The target was a DUF5615 domain-containing protein from Actinomycetes, possibly a single domain of the full protein. Its binding site joined the face of a helix to a loop and strand near the end of the chain.

Target sequence: MTSRLLLDEHCGESIAAALRERGHDVVAVVADPELRGAPDADVFRAAAESGRRIVTENIKDFRPLLMEAAATGTPLAALLLAPPRRFPRGRGDRVAAIVAALNEWLAADDVTDRPVEDWLV

Starting design, a helical minibinder of 70 residues: SEQKRENAIIEEKLYRIFPKLIDIHRALKRTTDELERQGRLGLARRVAGLKDDVEEILAKLKDVPDEDAQ

Predicted complex (target, then binder):
């Protein structure tokens, strides 16, 4: 079983669509009418309730939400950092680079062995 | 101020520890479930006890930055 992903607002629909063409279950916030423009807390709750890992360039926005969910015993969303230094905005190859990195990350055997906070290398 | 600087250091240490405790809890739950599937119920019960202890610690750690009960 592979991870199911929710891409935050900084990762566009083109990334999600490319990963879906490869058979992955990926949704982008910017393409979801309920989540587009939503506060991080609403994005976190939606990801937690749907069993999706959040892909984000800014893990600091979600860490307090992760800590609160763990402390209260409510559903949590795991996090995956797409570091901006690894994938600089404004590069023509950014979409392809993120797709390749996520595709490789998603190739792992067991989603339950992934740390709750992880990052693309 | 000195107090604000010290608080920031404590908060950063909690950010480092909290996800590790979450991962430990997840691993203990998976191990409990697997031992139960294998029929090793005595050992499963012991591991579930550790899982419950980590749950309690996670719940109590949420009070560290804003502790009002001691």
């Amino acid at each position: 079983m592979t991870s199911r992903l929710l891409l935050d607002e900084h990762c566009g629909e083109s990334i999600a669509a490319a990963l879906r063409e490869r058979g992955h279950d990926v949704v982008a916030v910017v393409a979801d009418p309920e989540l587009r423009g939503a506060p991080d807390a609403d994005v976190f709750r939606a990801a937690a309730e749907s069993g999706r890992r959040i892909v984000t360039e800014n893990i600091k926005d979600f860490r307090p939400l992760l800590m609160e969910a763990a402390a209260t015993g409510t559903p949590l969303a795991a996090l995956l950092l797409a570091p901006p230094r690894r994938f600089p905005r404004g590069r023509g190859d950014r979409v392809a680079a993120i797709v390749a990195a996520l595709n490789e990350w998603l190739a792992a055997d067991d989603v339950t062995d992934r740390p709750v906070e992880d990052w693309l290398v | 101020s000195e107090q604000k600087r010290e608080n920031a250091i404590i908060e950063e240490k909690l950010y480092r520890i909290f996800p590790k405790l979450i991962d430990i809890h997840r691993a203990l739950k998976r191990t409990t479930d697997e031992l139960e599937r294998q029929g090793r119920l005595g050992l499963a019960r012991r591991v579930a006890g550790l899982k419950d202890d980590v749950e309690e610690i996670l719940a109590k750690l949420k009070d560290v930055p804003d502790e009002d009960a001691q």

At the start, Y15, F18 and I22 of the binder's first helix lay against the target helix that carries R63, L66, M67 and A70. Binder residues P19, I22, D23, R26 and R30 followed the target's loop and strand between T112 and E117, while K62, on the binder's second helix, rested on target A71.

Nothing was measured in the laboratory: the structures were predicted, and each effect was judged from the computed interface. Each mutation was made in the best binder so far, called the reference, and was carried forward only if it improved on it.

## Trial 1: L14V

Predicted binding to the target, given L14V, stayed level. L14, in the binder's first helix, had no lasting contact with the target, and valine only grazed target M67. Neither hydrophobic side chain appeared to contribute much to the interface.

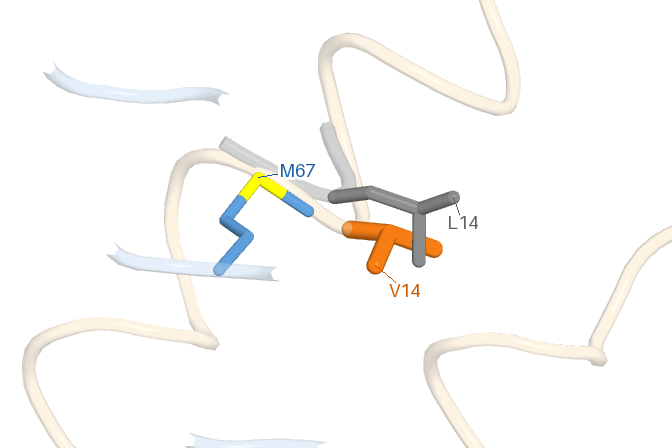
L14V beside target M67, with the old side chain in gray, the new one in orange and the target in blue. Each close-up shows one of several predicted models, with close polar atoms joined by dashes; the text counts only contacts that most of the models share.

## Trial 2: D23N

With D23N, the binder's predicted affinity fell. The aspartate had sat against target P115 and V116 and hydrogen-bonded to the V116 backbone, whereas the asparagine variant could not be placed with confidence. Since the two side chains are nearly the same size, the loss suggested a need for the charged carboxylate, the stronger hydrogen-bond acceptor.

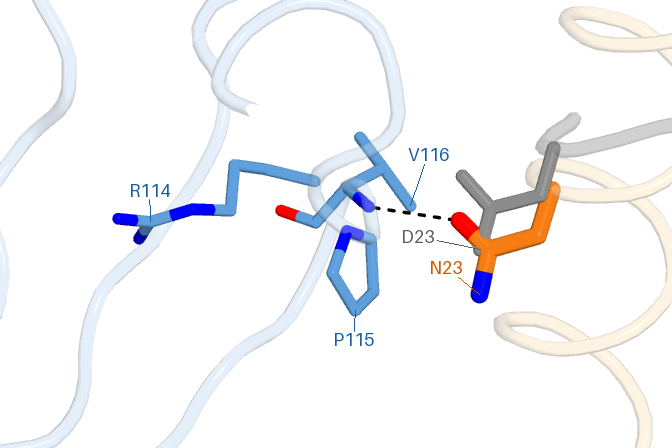
D23N with target R114, P115 and V116.

## Trial 3: R26V

For the R26V variant, the computed result was a loss of binding relative to the reference. The arginine had leaned on target V116, despite the nearby positive charge of target R53. Valine removed that possible repulsion but may have been too short to reach the loop, although its pose was too uncertain to tell.

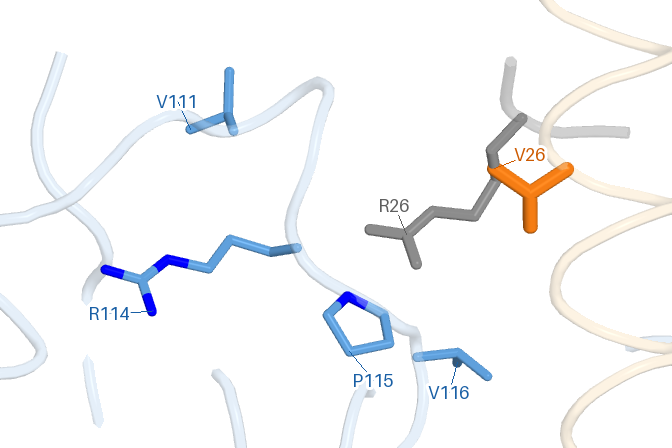
R26V with target V111, R114, P115 and V116.

## Trial 4: R30K

The binder was altered by R30K, and its modelled grip was kept as it was. Arginine had touched target T112, hydrogen-bonded to its backbone and formed a salt bridge with target D113. Lysine, also long and positive, kept the salt bridge and a hydrogen bond to T112, which probably made the exchange neutral.

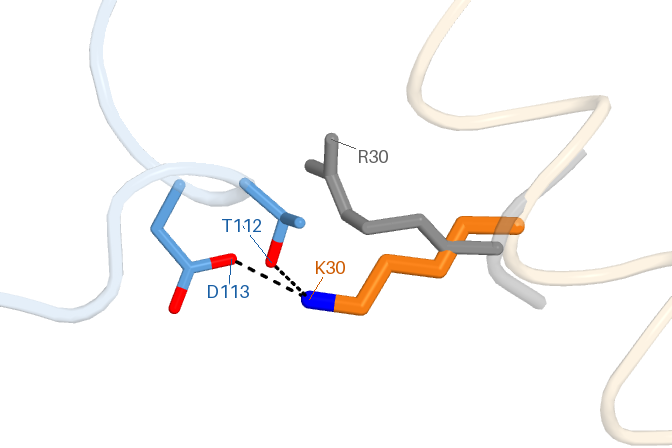
R30K with target T112 and D113.

## Trial 5: A59E

A59E, in the binder's second helix, had a neutral influence on predicted binding. Alanine had only brushed target A71, while glutamate lay against target M67 with the binder in a different pose. The new arrangement brought no evident advantage.

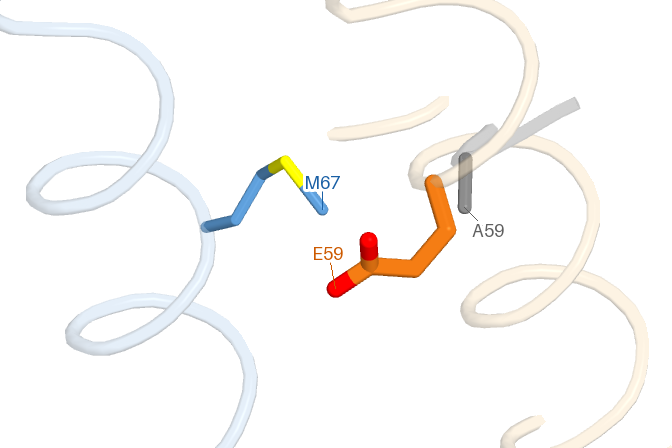
A59E near target M67, with the old binder laid onto the new pose.

## Trial 6: P19V

According to the model, P19V probably boosted affinity by a large margin. Proline had rested on target E117, and valine made only light contact with V116 and E117, so direct packing did not explain the gain. Elsewhere, binder E12 gained a salt bridge with target R63, and binder Y15 came to lie against E117 and hydrogen-bond to it.

Proline lacks the backbone NH that a regular helix uses for hydrogen bonding, so replacing it may have let the first helix settle better along the site. This variant became the reference.

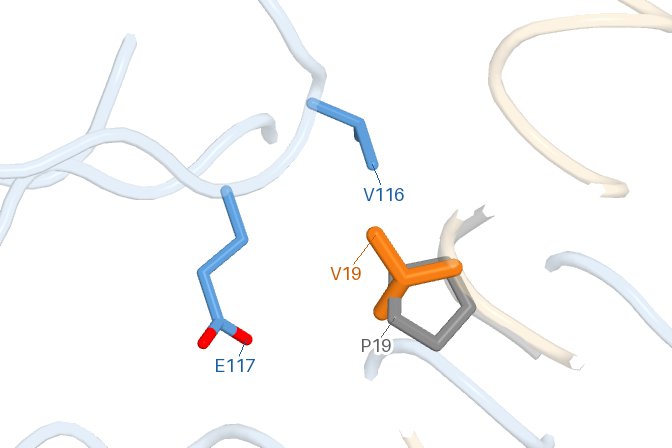
P19V with target V116 and E117.

## Trial 7: D23K

Given D23K, predicted binding dropped steeply. The aspartate's hold on target P115 and V116 gave way to a complex with no reliable pose. Lysine reverses the charge and cannot accept a hydrogen bond from a backbone NH, which plausibly made it a poor partner for this loop.

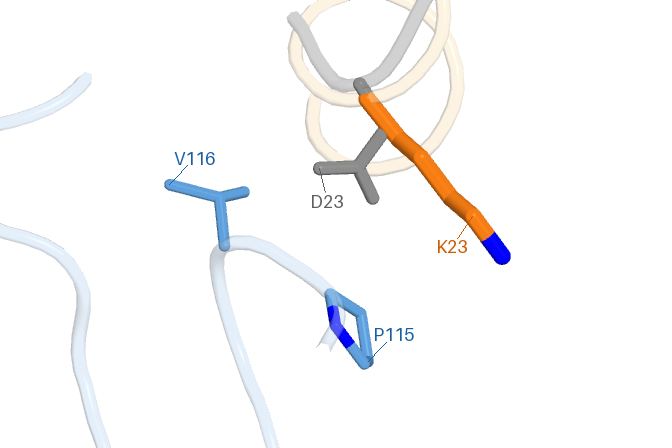
D23K with target P115 and V116.

## Trial 8: Y15D

With Y15D, computed affinity stayed where it was. Aspartate kept the tyrosine's contacts with target R63 and M67 but lost those with E117, including the hydrogen bond. Binder F18 also parted from target A70, while binder V19 closed on E117, perhaps in compensation.

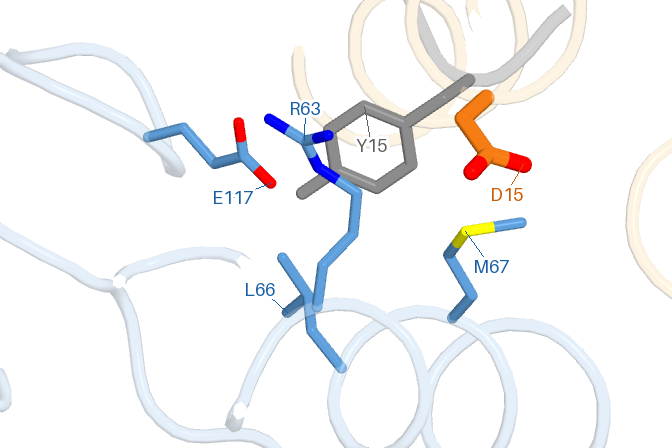
Y15D with target R63, L66, M67 and E117.

## Trial 9: A59I

For A59I, the binding prediction was parity with the reference. Isoleucine turned the alanine's glancing contact with target A71 into fuller packing, but extra hydrophobic surface at this spot seemed to count for little.

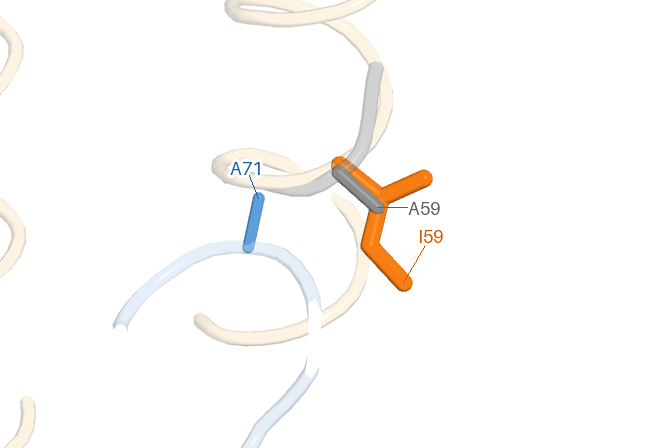
A59I with target A71.

## Trial 10: Y15I

The mutation Y15I left the binder's predicted grip unchanged. Isoleucine still met target R63 and M67, and binder V19 took over contact with target E117. The tyrosine's hydrogen bond was lost, along with the salt bridge from binder E12 to R63 and the contact of binder F18 with target A70, which suggested that none was essential.

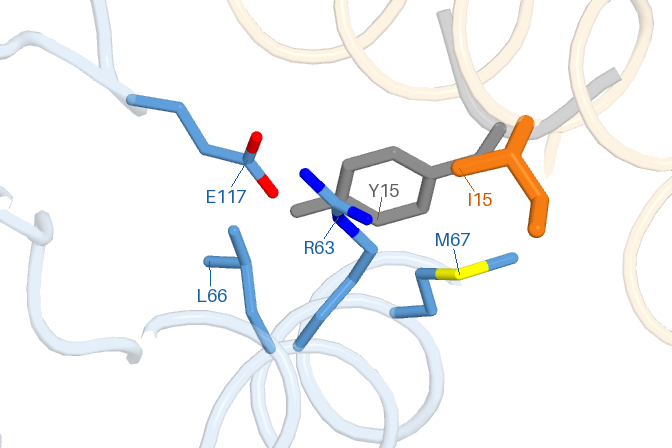
Y15I with target R63, L66, M67 and E117.

## Trial 11: R30E

R30E, toward the end of the binder's first helix, was neutral for modelled binding. Arginine had lain against target T112 and bonded to its backbone, whereas glutamate found no stable partner. Packing on target V116 was lost by binder R26 and gained by binder V19. Tolerance of even a charge reversal implied that position 30 was peripheral.

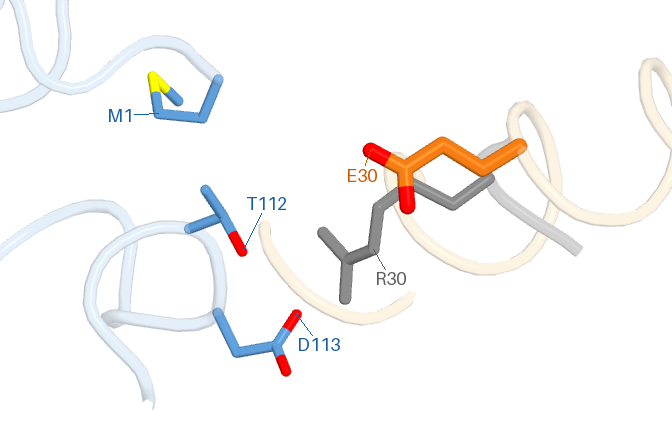
R30E with target M1, T112 and D113.

## Trial 12: D23W

Per the model, D23W probably lowered affinity greatly. No dependable pose emerged to replace the aspartate's fit against target P115 and V116. The indole ring has no acceptor for the backbone hydrogen bond, and its bulk may also have crowded the loop.

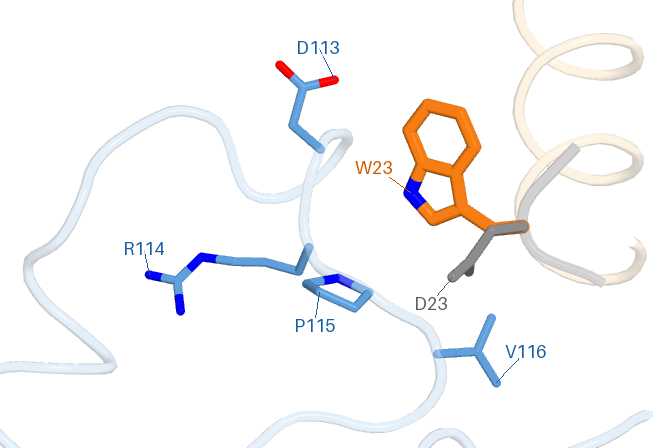
D23W with target D113, R114, P115 and V116.

## Trial 13: R26W

Computed binding, given R26W, dropped sharply. In the reference, arginine touched target V116 and hydrogen-bonded to the backbone of target R114. Tryptophan kept V116 and reached target L76 and A78, but lost that bond. Binder F18 also left target A70, while binder V19 settled on target E117. Added hydrophobic contact apparently could not replace a long, flexible hydrogen-bond donor, a reading consistent with R26V.

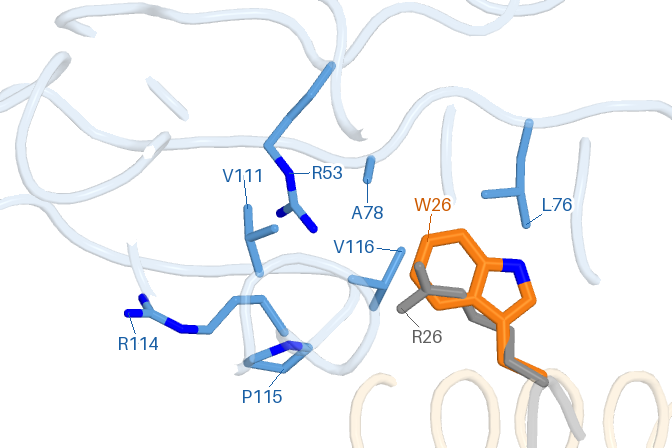
R26W among target R53, L76, A78, R114 and V116.

## Trial 14: Y15N

With Y15N, predicted affinity held steady. Asparagine stayed against target R63 and M67 and yielded target E117 to binder V19. Binder F18 lost contact with target A70, and binder K62 lost a salt bridge to target E68. As with aspartate and isoleucine, a smaller side chain seemed sufficient at position 15.

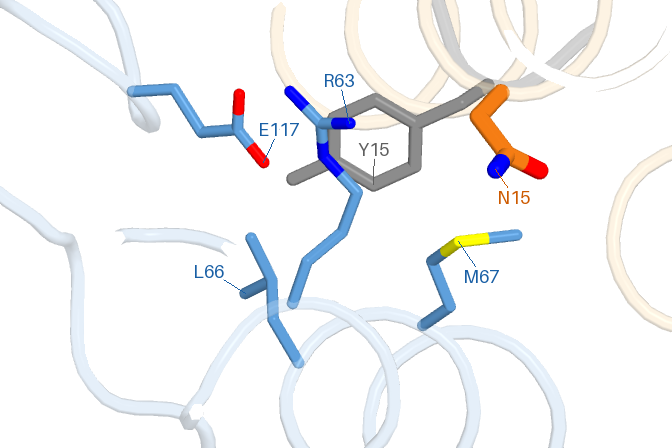
Y15N with target R63, L66, M67 and E117.

## Trial 15: D23Y

For the D23Y variant, the result was a large loss of predicted binding. Where aspartate had nestled against target P115 and V116, tyrosine left the binder's placement in doubt. Its hydroxyl can form hydrogen bonds, but at the far end of a rigid ring it was unlikely to stand in for a short carboxylate.

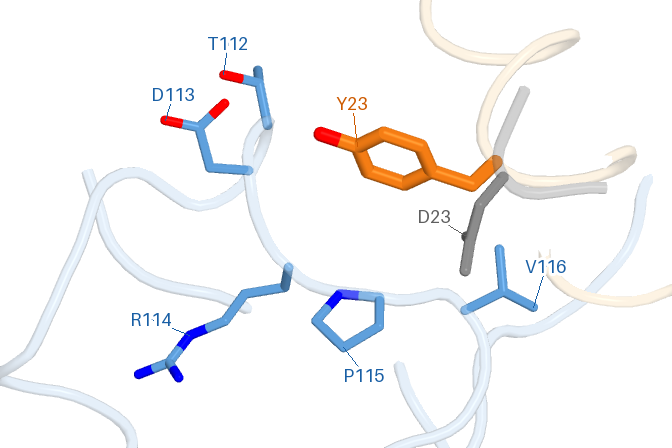
D23Y with the target loop from T112 to V116.

## Trial 16: E55Q

The binder was altered by E55Q, and its modelled grip was thereby tightened. The glutamate, on the second helix, had made no persistent target contact, whereas glutamine hydrogen-bonded to the backbone of target A70 and A71. Carbonyl oxygens near the end of a helix are often available, and an amide can donate to them where a carboxylate cannot, which likely explained the gain. E55Q joined P19V in the reference.

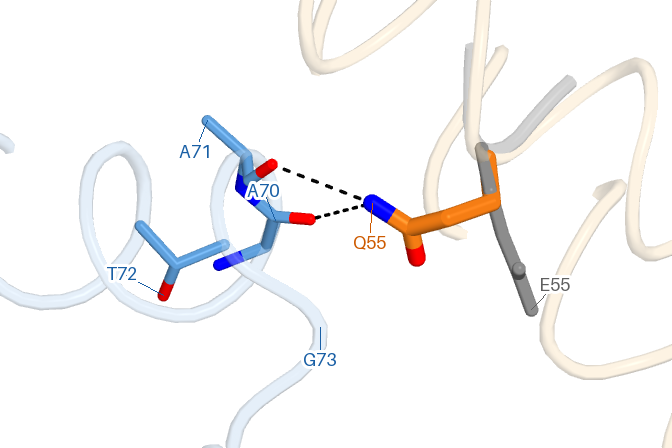
E55Q with target A70, A71, T72 and G73.

## Trial 17: D23I

D23I, within the binding region, strongly disfavored predicted binding. Isoleucine only skimmed target V116, without the aspartate's backbone hydrogen bond or its contact with P115. Binder R26 also lost its hold on target R114 and V116, suggesting that D23 had helped to keep this neighbor against the loop.

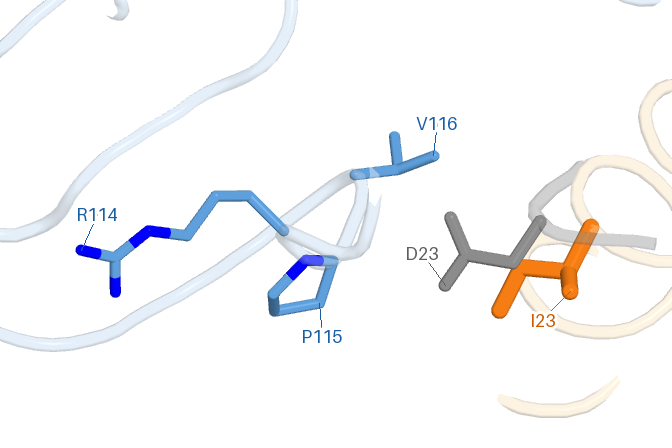
D23I with target R114, P115 and V116.

## Trial 18: P65I

By the model's estimate, P65I probably boosted affinity. The proline, in the second helix, had no regular target contact, and isoleucine only just reached target M67, so contacts explained little. As at position 19, removing a proline may have steadied the helix. The mutation was kept.

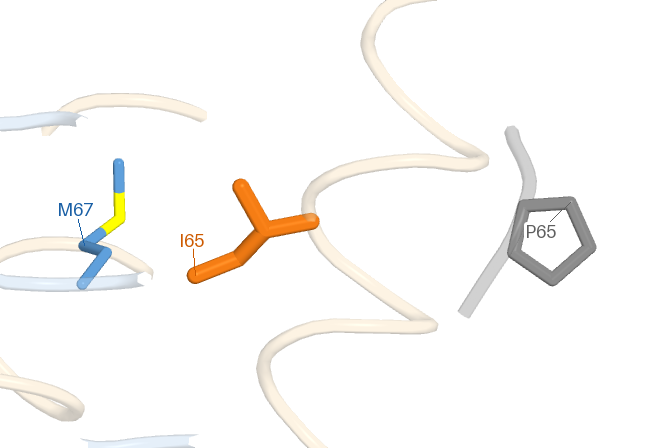
P65I near target M67, with the old binder laid onto the new pose.

## The resulting design

The best design carried P19V, E55Q and P65I. It was predicted to bind far better than the start, and its interface was modelled with confidence.

Final sequence: SEQKRENAIIEEKLYRIFVKLIDIHRALKRTTDELERQGRLGLARRVAGLKDDVQEILAKLKDVIDEDAQ

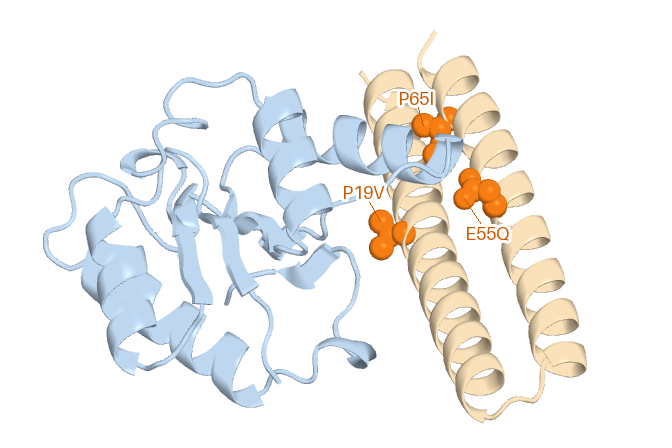
The whole final complex, with the target in pale blue, the binder in pale orange and the side chains that differ from the start as orange spheres.

## What the target asked of a binder

The predictions favored polar side chains matched to the target's backbone. Binder position 23 called for aspartate, bonded to target V116, and the amide, basic, branched and aromatic replacements all fared worse. Position 26 favored arginine, which reached the backbone of target R114, over valine or tryptophan. Position 55 favored an amide donor over an acid, facing target A70 and A71.

Binder F18 and I22 covered the hydrophobic surface formed by target L66, M67, A70 and V116, and binder K62 met target M67, E68 and A71, although no mutation tested these positions. Binder positions 14, 15, 30 and 59 tolerated every replacement tried, even where a hydrogen bond was lost. At positions 19 and 65, valine and isoleucine were preferred despite making little contact. The predictions thus argued against prolines at these helical positions, and against trading the backbone hydrogen bonds of D23 and R26 for hydrophobic bulk.